# Substitutions in a nanobody designed against an anti-anti-sigma factor

The target was an anti-anti-sigma factor from Colwelliaceae. The site comprised its N-terminal strand, a neighboring helix and the loop following each.

Target sequence: MTVSRRISPDGKELVIAIDARFDFSLHQLFRDAYTSITTQDLSYVLDLSKTEYMDSSALGMILLLKDHVQLYAGQLTISKPSETVRKILEIAQFQRLMTIE

Starting nanobody (VHH): EVQLVESGGGVVQPGGSLRLSCAASGFAIRDHYLSWYRQAAGIERELIASITAVGIANYVDSVKGRFTISRDNSENTMYLQMNSLRAEDTGLYYCTANPLYVKITPDSQPEYWGQGTLVTVSS

Predicted complex (target, then binder):
Amino acid sequence: MTVSRRISPDGKELVIAIDARFDFSLHQLFRDAYTSITTQDLSYVLDLSKTEYMDSSALGMILLLKDHVQLYAGQLTISKPSETVRKILEIAQFQRLMTIE
Amino acid sequence: EVQLVESGGGVVQPGGSLRLSCAASGFAIRDHYLSWYRQAAGIERELIASITAVGIANYVDSVKGRFTISRDNSENTMYLQMNSLRAEDTGLYYCTANPLYVKITPDSQPEYWGQGTLVTVSS
């Protein structure tokens, strides 16, 4: 249950990684990863490669991140979801809103 | 203990220059994305300049060509050289440091902020 953030050395990419469980308990920590970042045209990556569990509250939290990214003319990619997490995202039609790799 | 301390603010006439410093303690700036923000009275803080860990600087249009951000990792200090100052540059100037990598917890901050240094441009 951790959130980590990585900024590329050239400042063009911001990666948020979720470890183990992505649910409402991470609400504030997840917001803290991005809300202070107001740089235009950033590439945001939500790295779910270590995410073992995700629920419907996490979907809402991802939509809030998407709103922030759009506000600053960036783009959002969801990276490396497990098969289980990918199914949740696809059922919610998130592939229509953002890139899922 | 992590701390950022701004200095170099003051009162200056339009067209004048100031150099702000942001000294870091409790961590090394070499692995940080660094920024300057300013806040005029009654307005939200605005990003004005940033500098990446590899030294790439970016500026908002209103300060381009007048301000220069720089970093000196050996002195653990970031600078903002402000030239051709205008009345609209008046405000409280904050430096920030964002670690290139951070694990966010309830007890940690993803971004460090100074307390600010006041710049007043008036005739």

All structures and changes in binding were computed, and none was measured in the laboratory. Residues are numbered sequentially along each chain, not by an antibody scheme.

In the starting model, the binder's CDR3 loop ran along the target strand, forming backbone hydrogen bonds with target Val3, Arg5 and Ile7, while CDR2 met the target loop at Pro9 to Gly11. Each round made one substitution in the parent sequence, the best design up to that point.

## Round 1: lysine 103 to arginine

Binder Lys103, in CDR3, rested against target Thr2. With arginine there, predicted target engagement was comparable to that of the parent sequence, which was retained. Arg103 also lay against Thr2, suggesting that the two long, positively charged side chains were interchangeable.

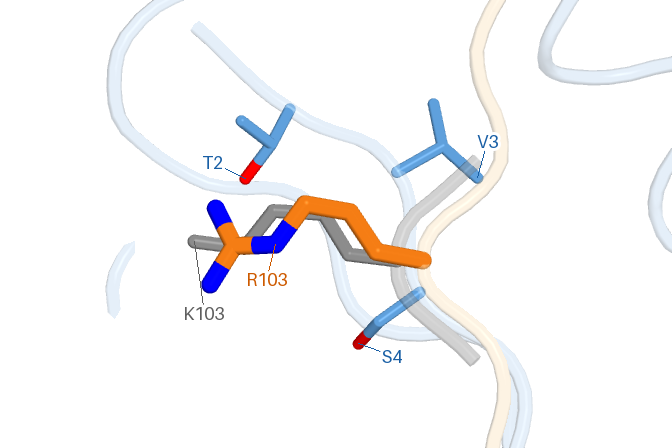
Binder lysine 103 (gray) to arginine (orange), with target Thr2, Val3 and Ser4 (blue). Dashes in these pictures mark polar contacts in a single prediction; the text goes by what most predictions agree on, which may be fewer bonds.

## Round 2: tyrosine 33 to lysine

Binder Tyr33, in CDR1, contacted target Ile7. Predicted binding held steady with lysine, and the substitution was not kept. Lys33 formed a hydrogen bond with target Thr39, which may have offset the loss of the nonpolar contact.

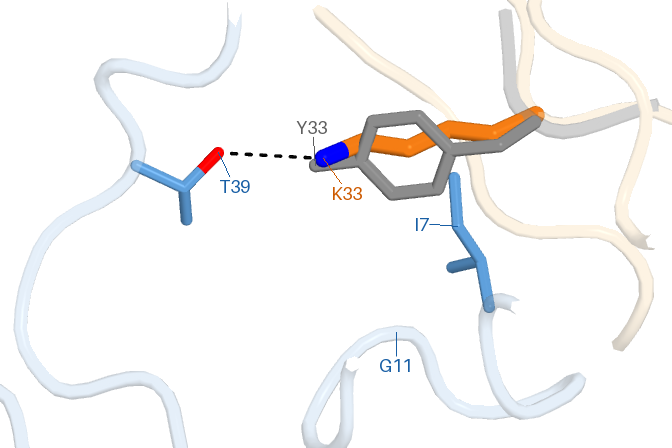
Binder tyrosine 33 to lysine, with target Ile7, Gly11 and Thr39.

## Round 3: valine 102 to glutamate

Binder Val102, in CDR3, paired with target Arg5 backbone to backbone and also packed against it. Glutamate seemed to diminish predicted affinity greatly. Glu102 kept the backbone bond but lost the packing, while binder Tyr37 gained a hydrogen bond to target Thr38. Valine's branched, strand-favoring shape probably mattered more than placing a negative charge near the arginine.

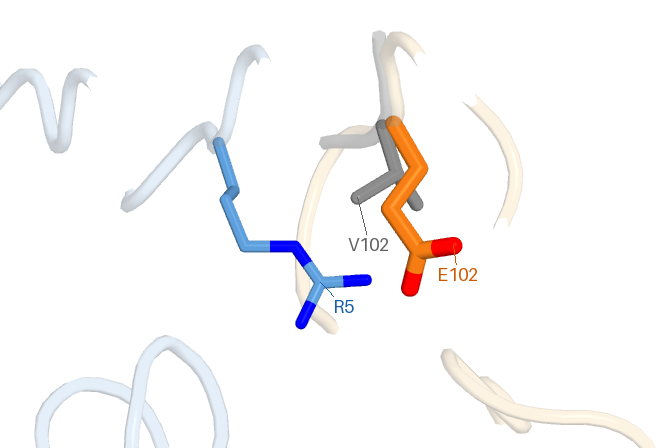
Binder valine 102 to glutamate, with target Arg5.

## Round 4: lysine 103 to tryptophan

Tryptophan replaced binder Lys103, which lay against target Thr2. The change seemed to hurt predicted binding badly. The variant could not be placed reliably on the target, so its contacts were unknown. A bulky, rigid ring may fit poorly beside the start of the target strand.

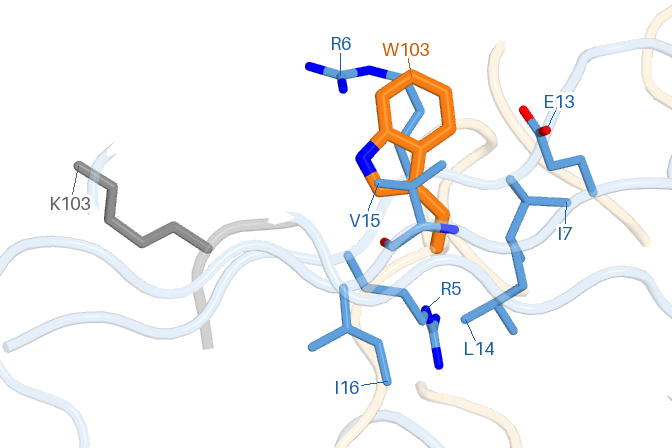
Binder lysine 103 to tryptophan, overlaid on the parent pose, with target Arg5 to Ile7 and Glu13 to Ile16.

## Round 5: tyrosine 33 to methionine

Binder Tyr33, in contact with target Ile7, was changed to methionine. This was expected to strengthen the complex, and the variant became the parent sequence. Met33 only grazed target Ile7 and Thr39, so the contacts did not explain the gain. A flexible, uncharged chain may have been easier to accommodate than tyrosine or lysine.

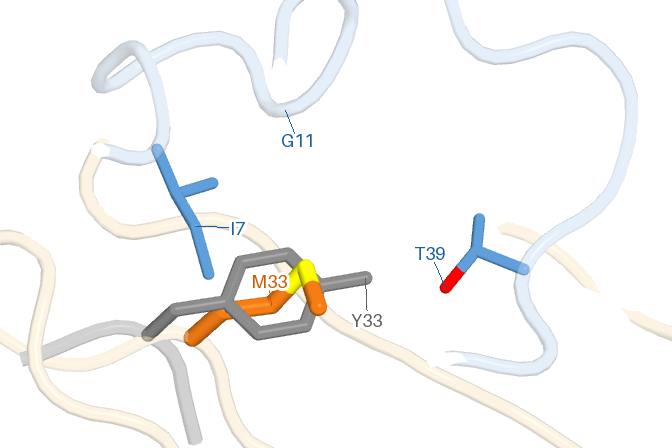
Binder tyrosine 33 to methionine, with target Ile7, Gly11 and Thr39.

## Round 6: threonine 52 to histidine

Binder Thr52, in CDR2, hydrogen-bonded to the backbone of target Pro9 and lay against Asp10 and Gly11. Histidine sharply reduced predicted engagement relative to the parent sequence. No dependable bound arrangement emerged, possibly because the ring was too large for a position so close to the target loop.

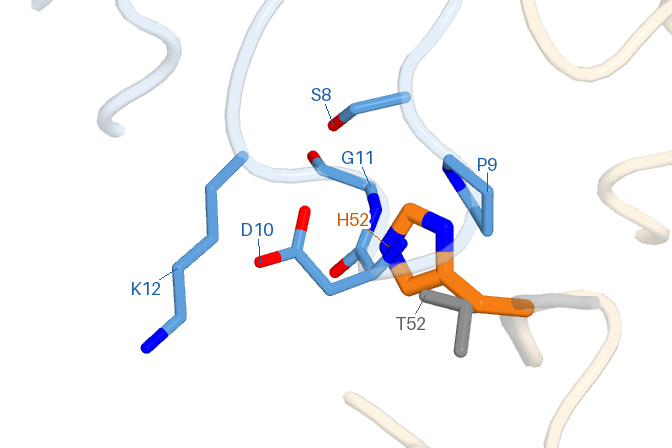
Binder threonine 52 to histidine, overlaid on the parent pose, with target Ser8 to Lys12.

## Round 7: lysine 103 to proline

Binder Lys103 now only brushed target Thr2, Val3 and Ser4. With proline, predicted binding worsened greatly. Pro103 contacted target Met1 and binder Ile104 gained contact with target Ser4, but binder Thr52 lost its bond to target Pro9. Proline restricts the backbone and may have distorted the paired stretch of CDR3.

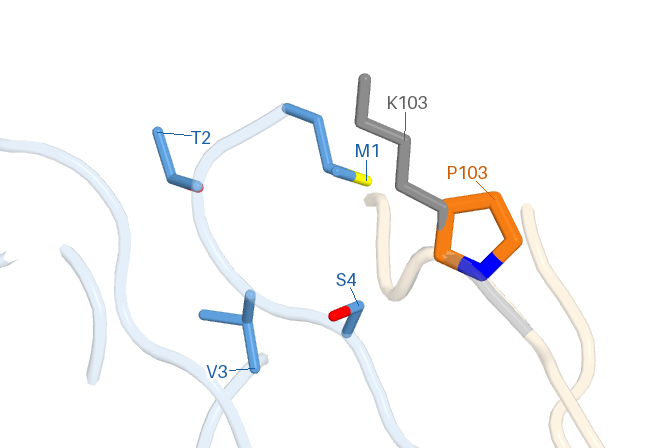
Binder lysine 103 to proline, with target Met1 to Ser4.

## Round 8: proline 99 to tryptophan

Binder Pro99, in CDR3, made marginal contact with target Arg5 and Ile7. Tryptophan appeared to diminish modelled affinity severely, and the binder's placement became uncertain. The proline may have shaped the loop for strand pairing, or there may have been no room for a large ring.

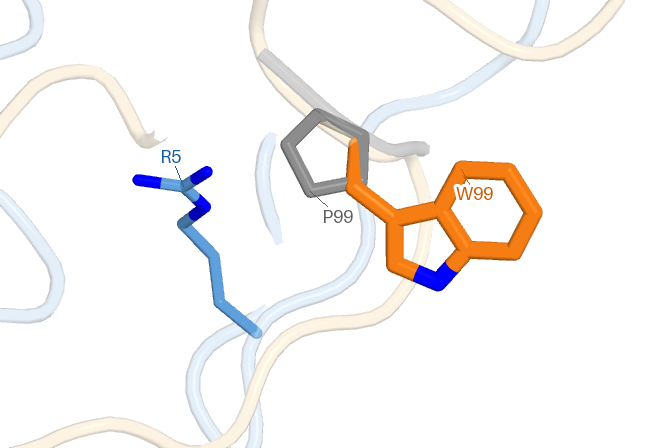
Binder proline 99 to tryptophan, overlaid on the parent pose, with target Arg5.

## Round 9: isoleucine 56 to arginine

Binder Ile56, in CDR2, leaned on target Asp10. The change to arginine seemed to do nothing for predicted binding and was not carried forward. Arg56 sat near target Lys12, whose like charge may have cancelled any attraction to Asp10.

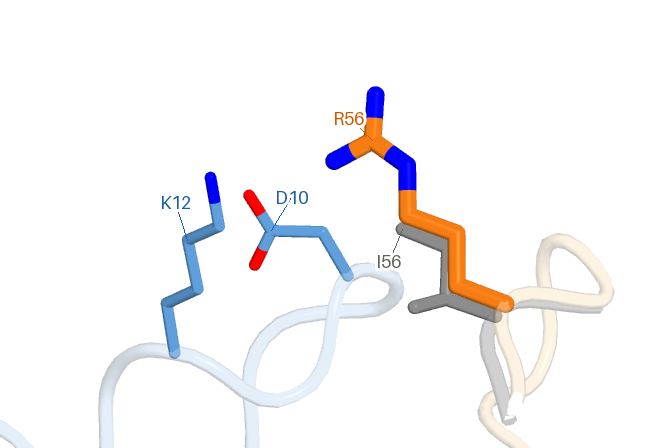
Binder isoleucine 56 to arginine, with target Asp10 and Lys12.

## Round 10: tyrosine 101 to histidine

Binder Tyr101, in CDR3, lay across target Ser4 and Arg6. Histidine was expected to weaken the complex greatly. The resulting model was too uncertain to assign contacts, but the smaller, more polar ring probably covered this face of the strand less well.

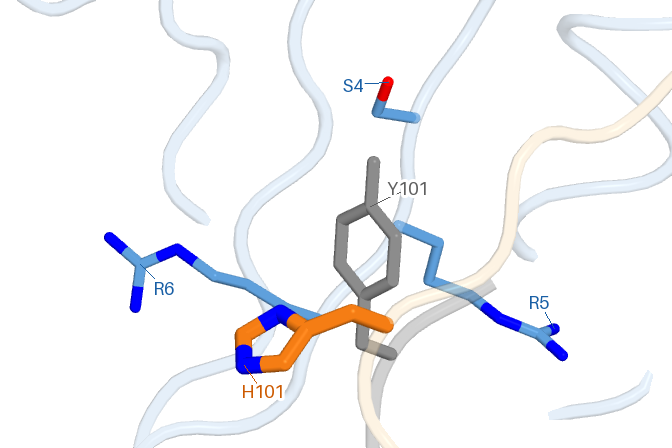
Binder tyrosine 101 to histidine, with target Ser4, Arg5 and Arg6.

## Round 11: leucine 100 to histidine

Binder Leu100, in CDR3, shared a backbone hydrogen bond with target Ile7 and nestled against Ile7 and Pro9. With histidine, predicted engagement fell far below that of the parent sequence. No reliable pose was found. Both target residues are nonpolar and likely suited leucine better than a polar ring.

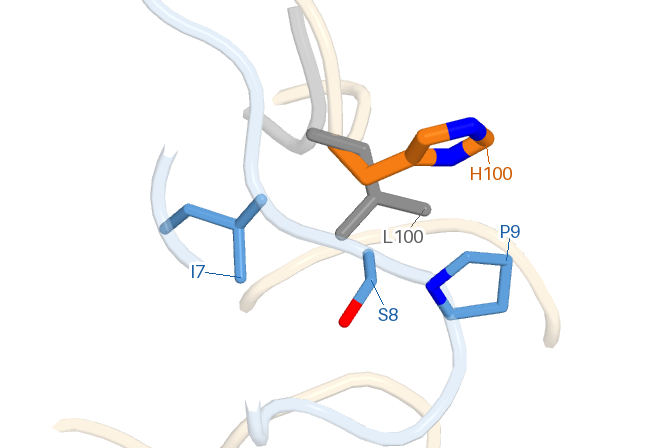
Binder leucine 100 to histidine, with target Ile7, Ser8 and Pro9.

## Round 12: lysine 103 to methionine

Methionine replaced binder Lys103, which lightly touched target Thr2, Val3 and Ser4. Predicted binding was much worse, and the complex was poorly defined. Methionine resembles lysine in size, so bulk alone could not explain the results here. Only arginine had been tolerated, suggesting a need for positive charge or polarity, although the contacts showed no charged partner.

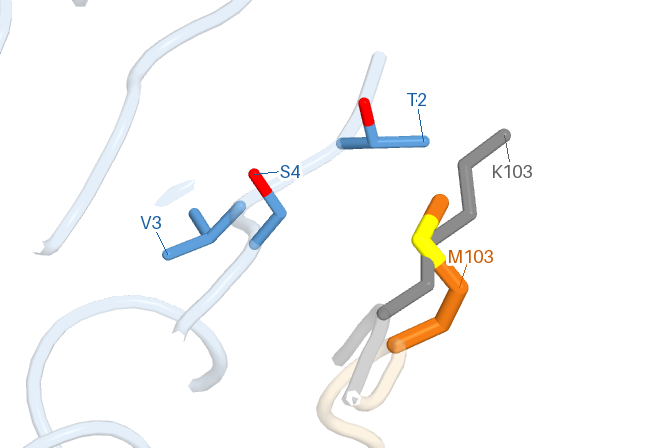
Binder lysine 103 to methionine, with target Thr2, Val3 and Ser4.

## Round 13: isoleucine 104 to lysine

Binder Ile104, in CDR3, bonded to the backbone of target Val3 and packed among Val3, Leu29 and Ala33. Lysine seemed to lower predicted affinity steeply. Lys104 kept the backbone bond but packed only against Leu29. The hydrogen bond to target Arg5 shifted from binder Pro110 to Pro99, and binder Lys103 settled against target Ser4. A charged side chain probably matched the hydrophobic patch between strand and helix poorly.

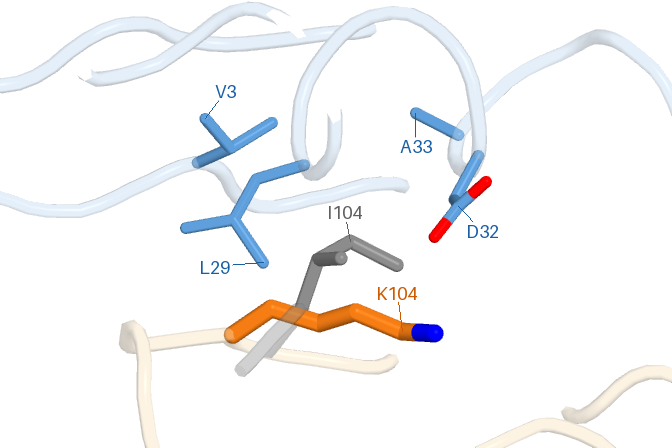
Binder isoleucine 104 to lysine, with target Val3, Leu29, Asp32 and Ala33.

## Round 14: glutamate 111 to arginine

Binder Glu111, in CDR3, touched target Ser36. Reversing its charge seemed to make no difference to predicted binding, and glutamate was retained. Arg111 kept the contact and bonded to the Ser36 backbone. Binder Asn98 gained contacts with target Ser36 and Ile37, and binder Pro99 with target Arg5, while binder Thr52 lost its bond to target Pro9. These changes may have balanced out.

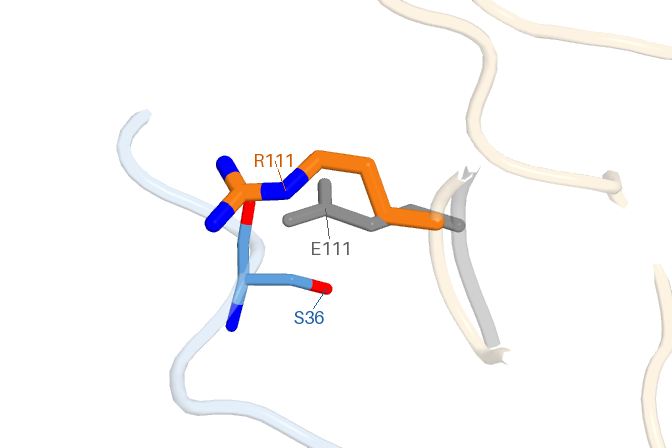
Binder glutamate 111 to arginine, with target Ser36.

## Round 15: asparagine 58 to lysine

Binder Asn58, in CDR2, had no consistent contact with the target. Lysine was expected to strengthen the complex and joined Met33 in the parent sequence. Lys58 hydrogen-bonded to the backbone of target Gln40, and binder Leu47 came against target Thr39. The longer side chain probably reached a loop that asparagine could not.

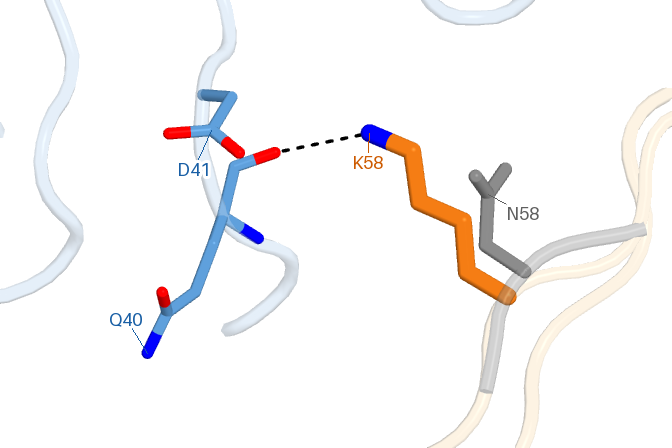
Binder asparagine 58 to lysine, with target Gln40 and Asp41.

## Round 16: asparagine 98 to isoleucine

Binder Asn98, in CDR3, hydrogen-bonded to target Ser36 and contacted Ile37. With isoleucine, predicted engagement was similar to that of the parent sequence, which stayed in place. Ile98 kept only the Ile37 contact, and binder Leu47 lost its packing against target Thr39. Nonpolar contact may have compensated for the missing hydrogen bond.

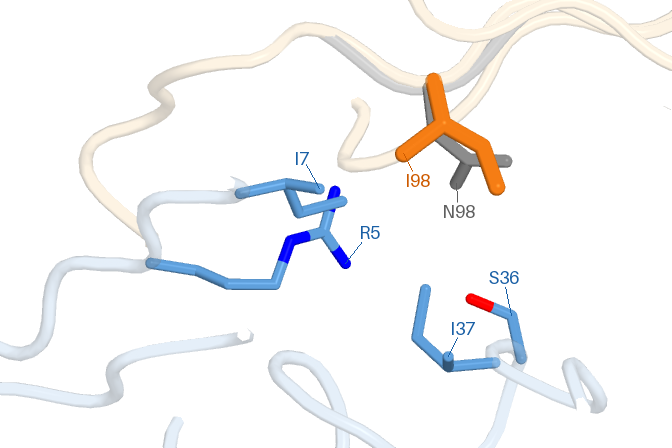
Binder asparagine 98 to isoleucine, with target Arg5, Ile7, Ser36 and Ile37.

## Round 17: threonine 52 to serine

In the current parent sequence, binder Thr52 lay against target Asp10 and Gly11 without its earlier bond to Pro9. Predicted binding improved with serine, which was carried forward. Ser52 bonded to the Pro9 backbone and still contacted Asp10. Binder Met33 now packed against target Ile7, while binder Glu111 lost its packing against target Ser36. Removing the methyl group may have let the hydroxyl approach the loop more easily.

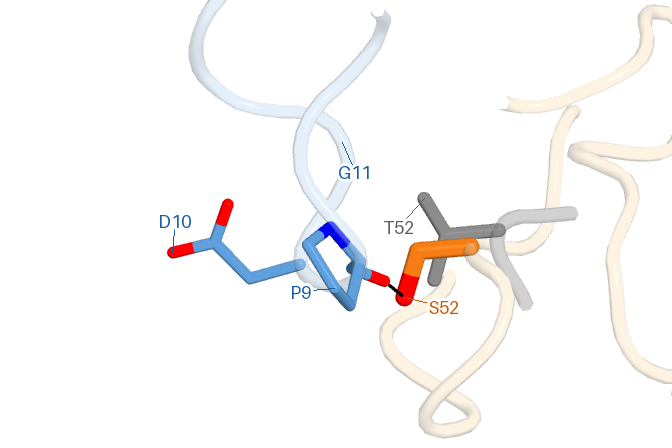
Binder threonine 52 to serine, with target Pro9, Asp10 and Gly11.

## Round 18: serine 52 to lysine

Binder Ser52 bonded to the backbone of target Pro9 and touched Asp10. Lysine seemed to diminish predicted affinity drastically, leaving no trustworthy pose. Despite the nearby aspartate, the long, positive side chain probably lacked room, as inferred for histidine.

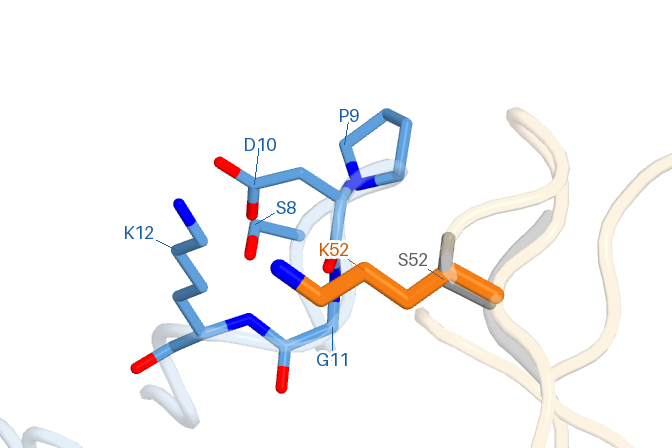
Binder serine 52 to lysine, overlaid on the parent pose, with target Ser8 to Lys12.

## Round 19: serine 52 to glutamine

Glutamine replaced binder Ser52, which engaged target Pro9 and Asp10. The change seemed to hurt predicted binding. Gln52 lay against target Asp10 and Gly11 but made no bond to Pro9, and binder Met33 lost its packing against target Ile7. Although polar, glutamine was probably too long to reproduce serine's geometry.

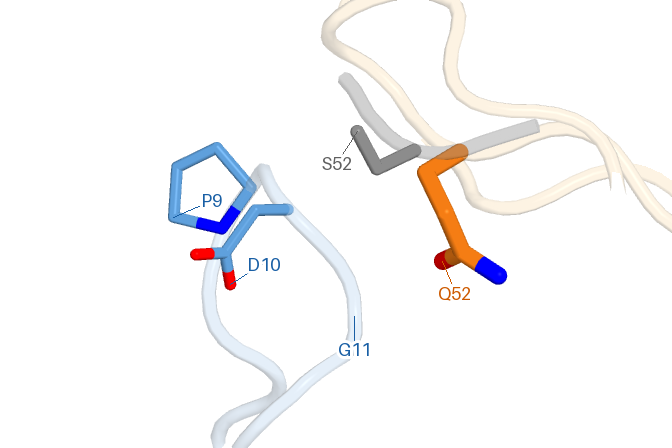
Binder serine 52 to glutamine, with target Pro9, Asp10 and Gly11.

## Final design and target preferences

The best design, from round 17, combined tyrosine 33 to methionine, asparagine 58 to lysine and threonine 52 to serine. It was predicted to bind far better than the starting nanobody, and its interface was modelled with confidence.

Final sequence: EVQLVESGGGVVQPGGSLRLSCAASGFAIRDHMLSWYRQAAGIERELIASISAVGIAKYVDSVKGRFTISRDNSENTMYLQMNSLRAEDTGLYYCTANPLYVKITPDSQPEYWGQGTLVTVSS

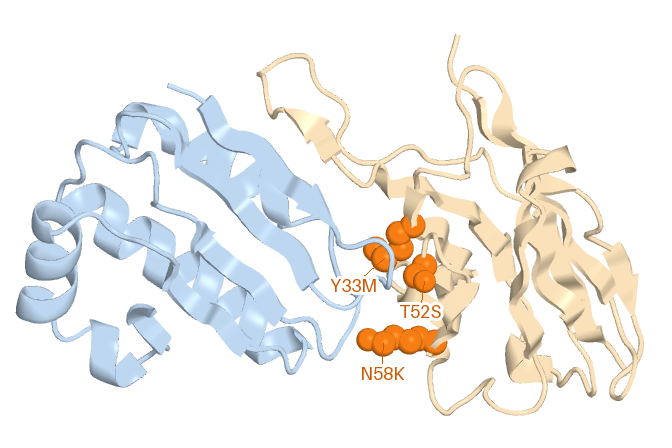
The final complex, with the target in pale blue, the binder in pale orange and its substituted Met33, Ser52 and Lys58 side chains as orange spheres.

The predictions favored a binder whose CDR3 paired with the target's N-terminal strand through the backbones of Leu100, Val102 and Ile104. Aliphatic side chains suited all three positions, with Ile104 covering target Val3, Leu29 and Ala33. Around them, the binder fared best with proline at 99, tyrosine at 101 and lysine or arginine at 103, even though positions 99 and 103 made little contact.

In CDR2, the predictions favored a small hydroxyl side chain at 52, beside binder Ala53 and Val54 on the target's Pro9 loop, and a lysine at 58 reaching the backbone of target Gln40. Methionine was preferred at binder position 33, while positions 56, 98 and 111 each tolerated the one alternative tried. The predictions argued against long or bulky residues at 52, tryptophan at 99, histidine at 100 or 101, glutamate at 102, lysine at 104 and removal of the positive charge at 103.